# Mutations of a minibinder against a Spiroplasma phage terminase large subunit

Target, the phage terminase large subunit from Spiroplasma (possibly one domain of it): MLSNFDYLLDIAKRMYLKQPLNITKIKQLGSRKSGKTFSNIEFLGILLMLDNINIHAYLIRNMSKQLNDSWQELKQIIRATYPSINFIISETKKTIEFNGSKITCKYLHSQDNSNVKLTGLASNYLYDYVIIWSDERYEITENDYQDLKDAIRCANQLLEIESCNPWSILNEFIKKTINACPQNEKQIINEYE

Starting minibinder: MDDEYERRKEMRKLFRKLLNLLMKKAKKNGDDEEDIRRKAREAVLLFLEARDDPEVFERFLRL

In silico complex, binder last:
Amino acid sequence: MLSNFDYLLDIAKRMYLKQPLNITKIKQLGSRKSGKTFSNIEFLGILLMLDNINIHAYLIRNMSKQLNDSWQELKQIIRATYPSINFIISETKKTIEFNGSKITCKYLHSQDNSNVKLTGLASNYLYDYVIIWSDERYEITENDYQDLKDAIRCANQLLEIESCNPWSILNEFIKKTINACPQNEKQIINEYE
Amino acid sequence: MDDEYERRKEMRKLFRKLLNLLMKKAKKNGDDEEDIRRKAREAVLLFLEARDDPEVFERFLRL
């Protein structure tokens, strides 16, 4: 039995070897107690420490308030996990940088539901891998998500990580997820209560 | 839980502890930032290999 973190480590090994990932999307299904957030942050910290590759990871939330919660959790977990590593943390940009790699936290809508401009970064093609981690993916519409992906253009390789708690879409989601898993996607279902 | 799951869980915890001890020692010894980054990378690489190879895991324990 392999954990979500073990699968992420397989991905990290392919990245450090500069190999094709052979997968474009990881769907992480499980309760809050499944440890998805901890595992993802540990994984990102490992990638930041691999200085032979440059990655840009986006942590995406739908609203600024939700992003603020995720930003504090990201900082808390990465500092607790790797307390001796001098990550460069910017509160104003909501970024964590190390070895030329970066984690950037972004939200799609302000608290007053105003539009947030998503700017494409011309330098994304300079990263070996770009990761989009959508926490609570069901909060984001397909149109907003597509706009985000369009703004994150020119990626050499893009990996999408979608996290969600299946409680809110249990019957339809489980049936579609179990019955349809394209070869370019990986689905991880945590059994925890 | 099977034995492989428990072994990998232990390796994950040990990696974090050993990495932090190595980095603290490097800072006390006055290693510059490039040496610290190199040692961090090397520890991560050994952890990634040790997951699949018990002999590599024994080397990791000696860091």
């Amino acid at each position: 039995m392999l954990s979500n973190f073990d699968y992420l480590l397989d991905i990290a090994k392919r990245m450090y070897l500069k190999q094709p990932l052979n997968i474009t999307k990881i769907k992480q299904l499980g309760s809050r107690k499944s440890g998805k957030t901890f595992s993802n942050i540990e994984f990102l910290g490992i990638l930041l420490m691999l200085d032979n590759i440059n990655i840009h990871a986006y942590l995406i939330r739908n609203m600024s308030k939700q992003l603020n919660d995720s930003w504090q959790e990201l900082k808390q977990i990465i500092r607790a996990t790797y307390p001796s590593i001098n990550f460069i943390i910017s509160e104003t940009k909501k970024t964590i940088e190390f070895n030329g790699s970066k984690i950037t936290c972004k939200y799609l809508h302000s608290q007053d539901n105003s539009n947030v401009k998503l700017t494409g970064l011309a330098s994304n093609y300079l990263y070996d891998y770009v990761i989009i981690w959508s926490d609570e993916r069901y909060e984001i519409t397909e149109n907003d998500y597509q706009d985000l992906k369009d703004a994150i253009r020119c990626a050499n390789q893009l990996l999408e990580i979608e996290s969600c708690n299946p409680w809110s879409i249990l019957n339809e989601f489980i049936k579609k997820t179990i019955n349809a898993c394209p070869q370019n996607e990986k689905q991880i279902i945590n059994e925890y209560e | 839980m099977d034995d492989e799951y428990e072994r990998r869980k232990e390796m994950r915890k040990l990696f974090r502890k050993l990495l932090n001890l190595l980095m603290k020692k490097a800072k006390k010894n006055g290693d510059d930032e490039e040496d610290i980054r190199r040692k961090a990378r090397e520890a991560v690489l050994l952890f990634l290999e040790a997951r699949d190879d018990p002999e590599v895991f024994e080397r990791f324990l000696r860091l």

All structures and binding outcomes here were predicted computationally; none was measured in an experiment.

## Mutant 1: R12→Y

Predicted affinity fell with R12→Y, in binder helix 1. The arginine had touched target F5, hydrogen-bonded to S39 and formed a salt bridge with E42. Tyrosine instead lay against target L2, F5 and L9 and hydrogen-bonded to D6, which apparently did not repay the lost charge pair. The starting design remained the template, the best design so far.

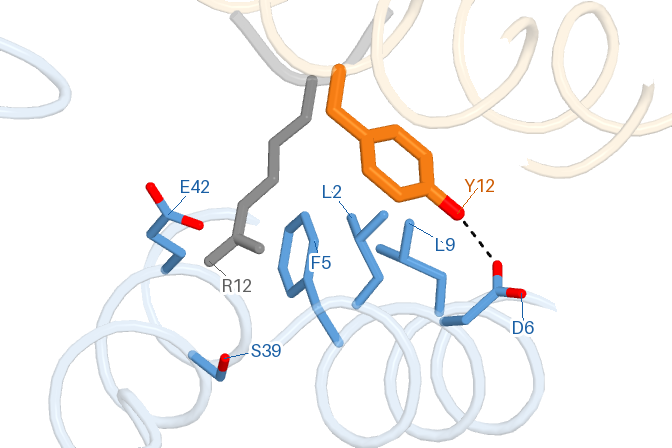
Binder R12→Y near target F5, D6 and E42, with the old side chain gray, the new one orange and target residues blue. Dashes in these pictures mark polar contacts in a single prediction; the text follows the consensus of the predictions, so the two can differ.

## Mutant 2: R12→K, K27→I, R41→E, R51→M

Together, R12→K and K27→I in helix 1 and R41→E and R51→M in helix 2 were predicted to be severely damaging. No reliable complex emerged. Binder K27 had hydrogen-bonded to target S84 and N86, while binder R41 and R51 had paired with target D51 and D10, respectively. Removing positive charges opposite these aspartates may have contributed.

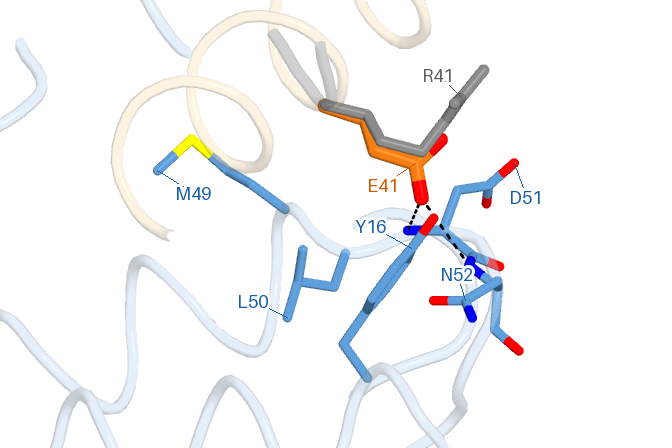
Binder R41→E near target M49, L50 and D51.

## Mutant 3: R12→Y, D32→S, I36→V, R41→Q

The modelled interface improved when R12→Y was combined with D32→S in the loop and I36→V and R41→Q in helix 2, giving a new template. Binder Y12 sat much as in mutant 1, and S32 stayed clear of the target. Binder V36 reached target S84, whereas isoleucine had made no lasting contact, and Q41 exchanged the salt bridge to target D51 for contact with M49. Because R12→Y alone had been harmful, the gain presumably depended on its companions, though none was isolated.

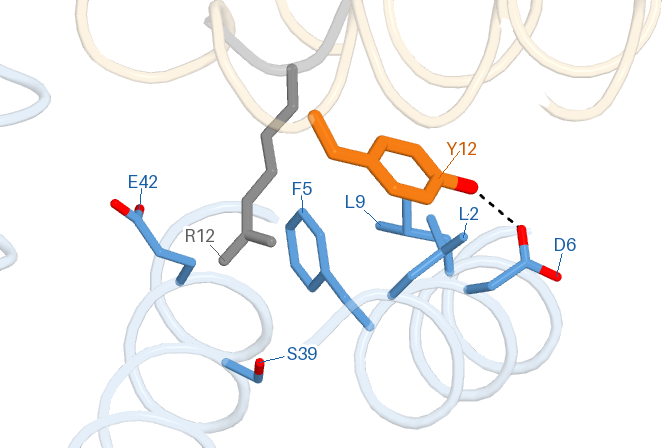
Binder R12→Y beside target L2, F5, D6 and L9.

## Mutant 4: Y12→Q, F15→I, R16→I, R37→Q

Predicted affinity fell steeply with Y12→Q, F15→I and R16→I in helix 1 plus R37→Q in helix 2, and the binder could not be placed reliably. Binder Y12 had covered target F5 and L9, F15 had met I46, R16 had met F38, and R37 had rested on F98. Shrinking these side chains together probably left too much nonpolar surface uncovered.

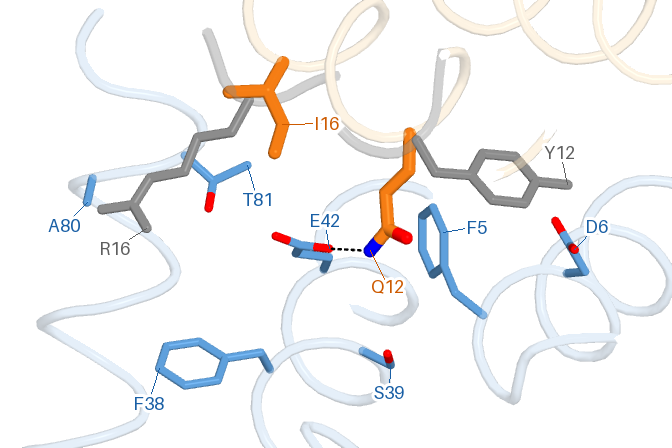
Binder Y12→Q and R16→I near target F5, F38, E42 and T81.

## Mutant 5: M23→A

The helix 1 mutation M23→A was predicted to be very harmful. Methionine had stretched along target loop residues Y82, P83, S84 and I85, whereas alanine reached only S84. Binder N20 also lost its hydrogen bond to the target A80 backbone. This template seemed to rely on the longer side chain to hold the loop.

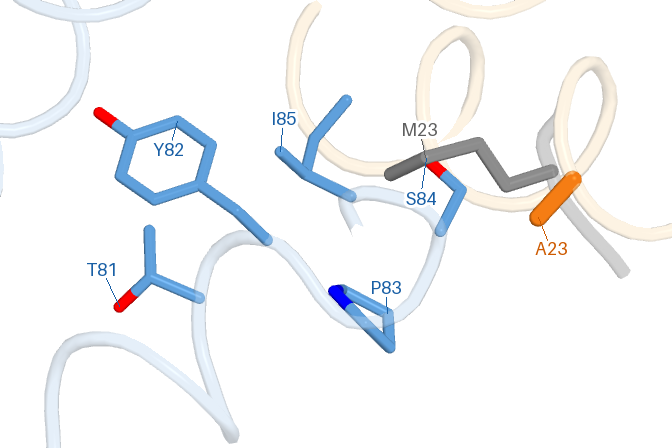
Binder M23→A beside target residues T81 to I85.

## Mutant 6: R37→I

Predicted affinity rose with R37→I in helix 2, and this mutant became the template. Both side chains lay against target F98, but a compact hydrocarbon may have suited the aromatic ring at less cost in flexibility. In helix 1, binder L19 gained contact with target T81, and binder M23 stopped packing against target Y82 and S84.

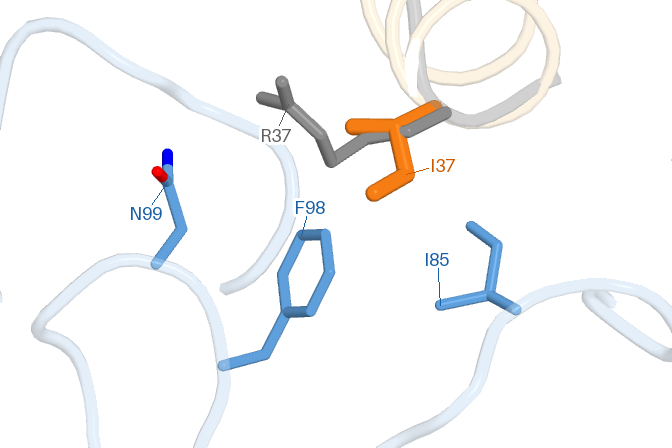
Binder R37→I near target I85, F98 and N99.

## Mutant 7: I37→K

At the same position, I37→K was predicted to be harmless, without displacing the template. Lysine kept the contact with target F98 and added a hydrogen bond to N99. A positive charge was thus acceptable here, so removing charge was unlikely to explain the preceding gain by itself.

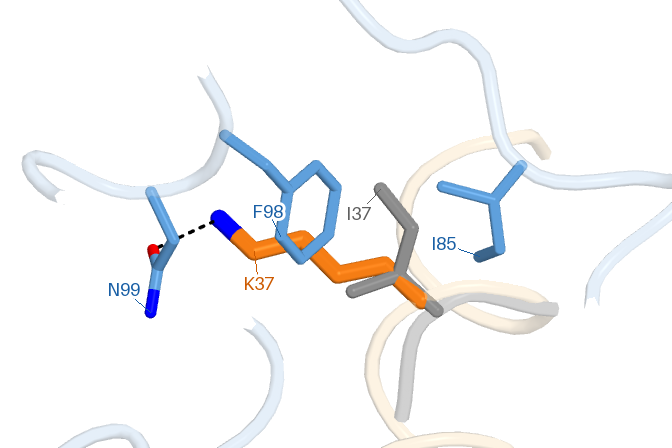
Binder I37→K near target F98 and N99.

## Mutant 8: V36→E

The modelled interface deteriorated sharply with V36→E in helix 2. Valine had nestled against target S84, which glutamate only grazed, and a carboxylate may have been costly to desolvate there. Farther away, binder Y12 shifted from target L2 and D6 toward F38 and E42.

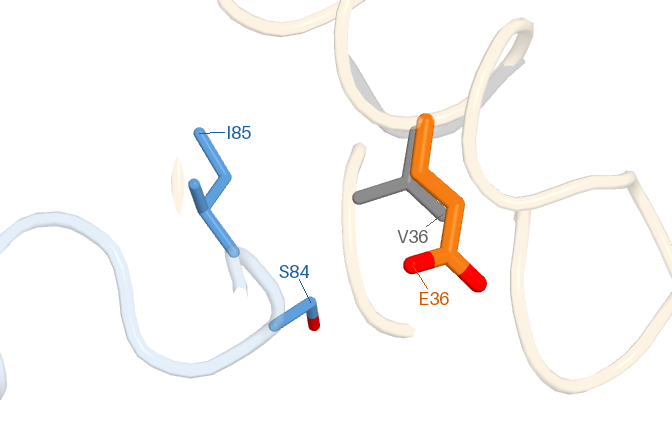
Binder V36→E near target S84 and I85.

## Mutant 9: M23→T, K24→M, L45→P, L48→V

Combining M23→T and K24→M in helix 1 with L45→P and L48→V in helix 2 was predicted to be highly damaging. The binding mode became uncertain. Binder M23 and K24 had touched target P83, L45 had met target Y16, and L48 had met target L9 and I46. Proline may have disrupted helix 2, although its effect was not separated from the others.

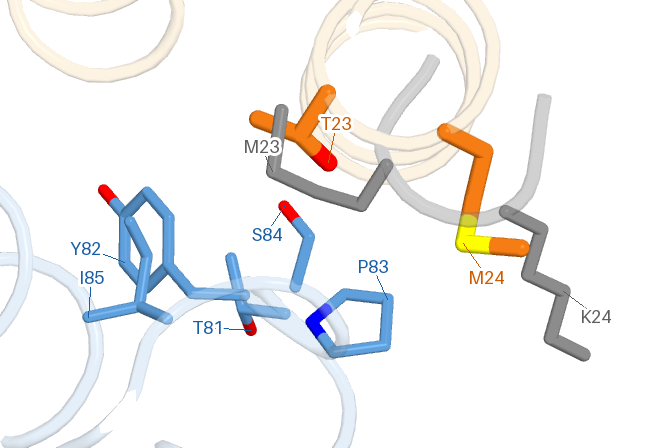
Binder M23→T and K24→M beside target P83, S84 and I85.

## Mutant 10: K27→P

With K27→P, late in helix 1, predicted affinity fell. Proline sat against target S84, which lysine had merely brushed in this template. The contacts did not explain the decline; proline, lacking a backbone amide hydrogen, may have strained the helix.

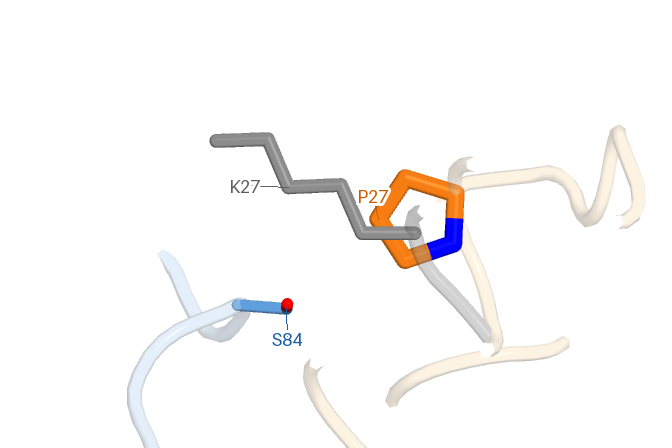
Binder K27→P beside target S84.

## Mutant 11: R16→Q, K27→D, F47→G, E49→W

The modelled interface deteriorated greatly under R16→Q and K27→D in helix 1 with F47→G and E49→W in helix 2. No dependable docking remained. Binder R16 had contacted target F38, A80 and T81, and binder E49 had paired with target K13. Binder F47 had covered target F5, L9 and I46, making its replacement by glycine a plausible but unproven cause.

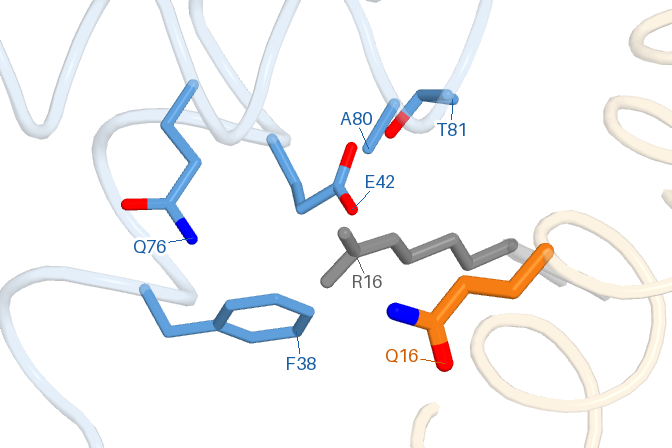
Binder R16→Q, overlaid on the template's pose, near target F38, E42 and T81.

## Mutant 12: M23→Y

M23→Y in helix 1 was predicted to be tolerated, and the template was retained. Methionine had touched target P83 and I85; tyrosine lay along Y82, P83 and S84 and hydrogen-bonded to the T81 backbone. Binder L19 and N20 lost contacts with target T81 and A80, respectively, perhaps cancelling any benefit.

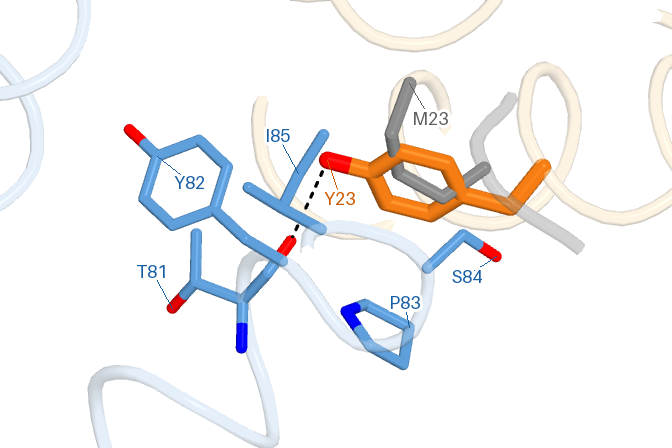
Binder M23→Y along target residues T81 to I85.

## Mutant 13: R16→W

R16→W in helix 1 was predicted to be harmful. Tryptophan kept target T81 but exchanged F38 and A80 for F5 and E42. Binder F15, L19 and V44 each lost contacts, suggesting that the bulky ring disturbed the surrounding fit.

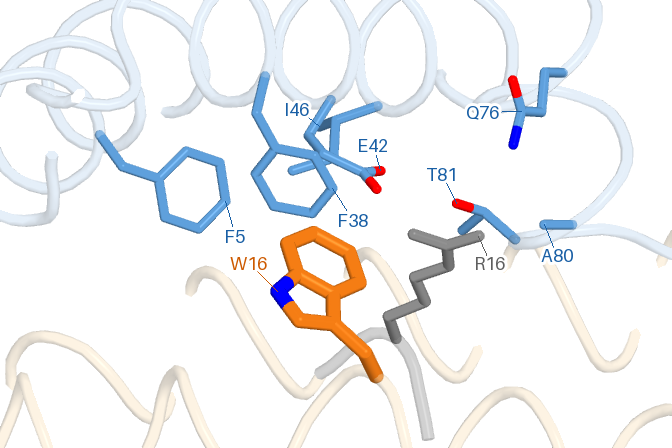
Binder R16→W among target F5, F38, E42 and T81.

## Mutant 14: M23→A

On the template carrying I37, M23→A was predicted to be advantageous, and it was carried forward. Alanine kept target P83 but gave up I85 and a backbone hydrogen bond to S84. Binder R16 formed a salt bridge with target E42, and binder Y12 turned toward target F38 and E42.

Neither change sufficed as an explanation, since the bridge also appeared in mutants 10 and 12 and the tyrosine shift in mutant 8. This template differed from that of mutant 5 only by R37→I, which had reduced the methionine's packing and may have made it dispensable.

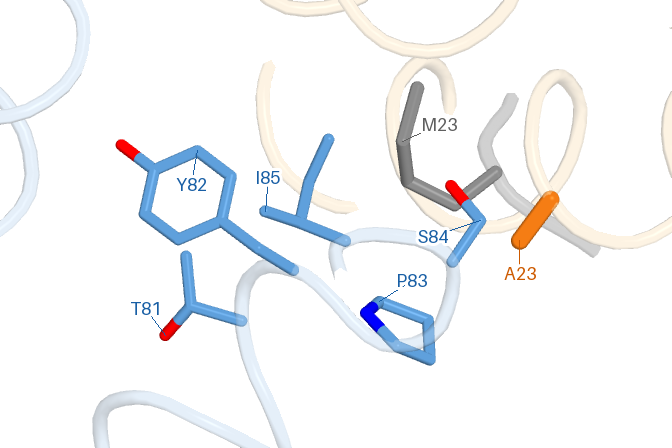
Binder M23→A near target P83, S84 and I85.

## Mutant 15: L19→F, A23→H, E33→I, R51→Q

A large drop in predicted affinity followed L19→F and A23→H in helix 1 with E33→I and R51→Q in helix 2. Binder F19 kept target T81 and Y82, H23 added a hydrogen bond to target S84, and I33 remained peripheral. Binder Q51 still touched target L9 but lost arginine's salt bridge to D10 and hydrogen bond to the D6 backbone. That loss, or crowding at the target loop, may have contributed.

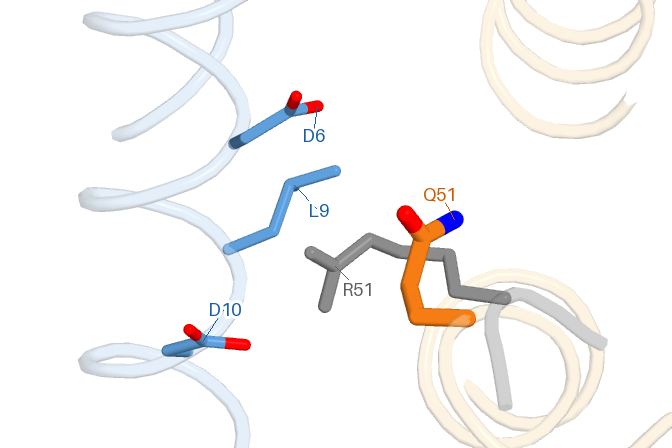
Binder R51→Q near target D6, L9 and D10.

## Mutant 16: V36→A, Q41→E, L45→F, E49→Y

The helix 2 mutations V36→A, Q41→E, L45→F and E49→Y were predicted to be strongly damaging, leaving no trustworthy complex. Binder V36, Q41 and L45 had rested on target S84, M49 and Y16, respectively, while binder E49 had only skimmed target K13. As in mutant 2, glutamate at binder position 41 may have been repelled by target D51, but it was never tested alone.

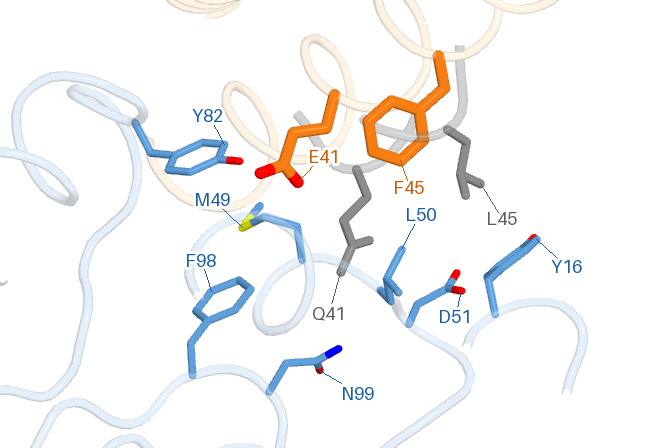
Binder L45→F and Q41→E, overlaid on the template's pose, near target Y16, M49 and D51.

## Mutant 17: Y5→E, R16→L, L19→M, D31→L

Predicted affinity held steady with Y5→E, R16→L and L19→M in helix 1 and D31→L in the loop, so the template stood. Binder E5 left target L2, L16 lost the salt bridge to target E42, and M19 kept target Y82 but not T81. Binder position 31 stayed away from the target. The lost contacts were apparently dispensable, or were offset by binder F15 reaching target Y82.

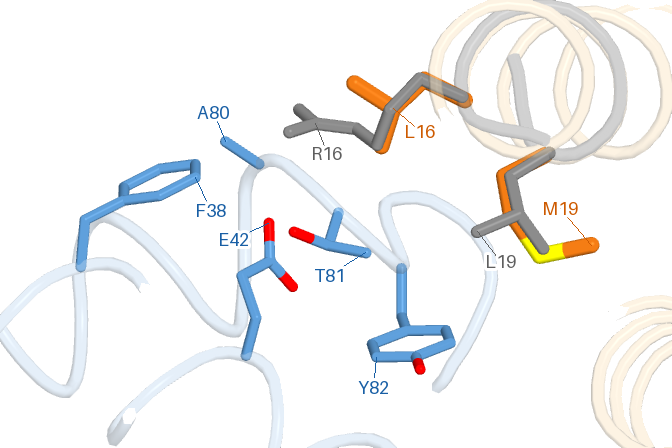
Binder R16→L and L19→M near target E42, T81 and Y82.

## Mutant 18: R8→K, V44→A, E49→D, R51→S

The modelled interface deteriorated with R8→K in helix 1 and V44→A, E49→D and R51→S in helix 2. Binder K8 preserved the salt bridge to target D6, and D49 stayed marginal to target K13. Binder A44 kept target M49 but lost I46 and Y82, while S51 no longer reached target D6, L9 or D10. These two truncations were the likeliest causes.

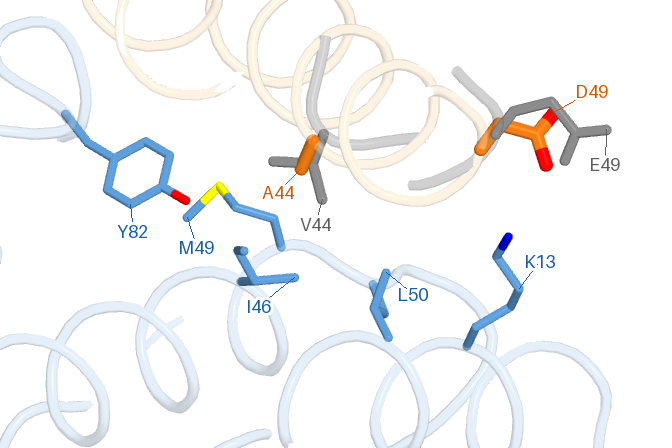
Binder V44→A and E49→D near target K13, I46, M49 and Y82.

## The resulting design

Mutant 14 was the best overall, carrying R12→Y, M23→A, D32→S, I36→V, R37→I and R41→Q. Its interface was modelled with confidence, and its predicted affinity was far above that of the starting design.

Final sequence: MDDEYERRKEMYKLFRKLLNLLAKKAKKNGDSEEDVIRKAQEAVLLFLEARDDPEVFERFLRL

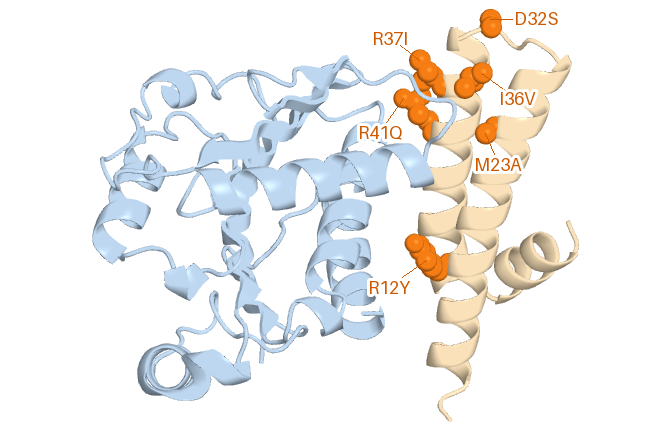
The final complex, with the target pale blue, the binder pale orange and side chains that differ from the start as orange spheres.

## What the predictions favored

The predictions favored nonpolar coverage of the target's helical face: binder F47 and L48 over target L9, V44 against target I46, M49 and Y82, and L45 on target Y16. Around this core, binder R8 and R51 paired with target D6 and D10, and binder D52 with target K13. Support for these positions came from contacts and combined mutations only. Binder Y12, against target F5 and F38, was favored only in combination, and the salt bridge from binder R16 to target E42 appeared optional.

Near the target loop, the models preferred valine at binder position 36, against target S84, and isoleucine or lysine at 37, against target F98. Alanine at binder position 23 was helpful once I37 was present, but very harmful with R37. Glutamate at 36, tryptophan at 16 and proline at 27 were each disfavored on their own. Every combination that placed glutamate at binder position 41 or replaced binder R51 also lowered predicted affinity.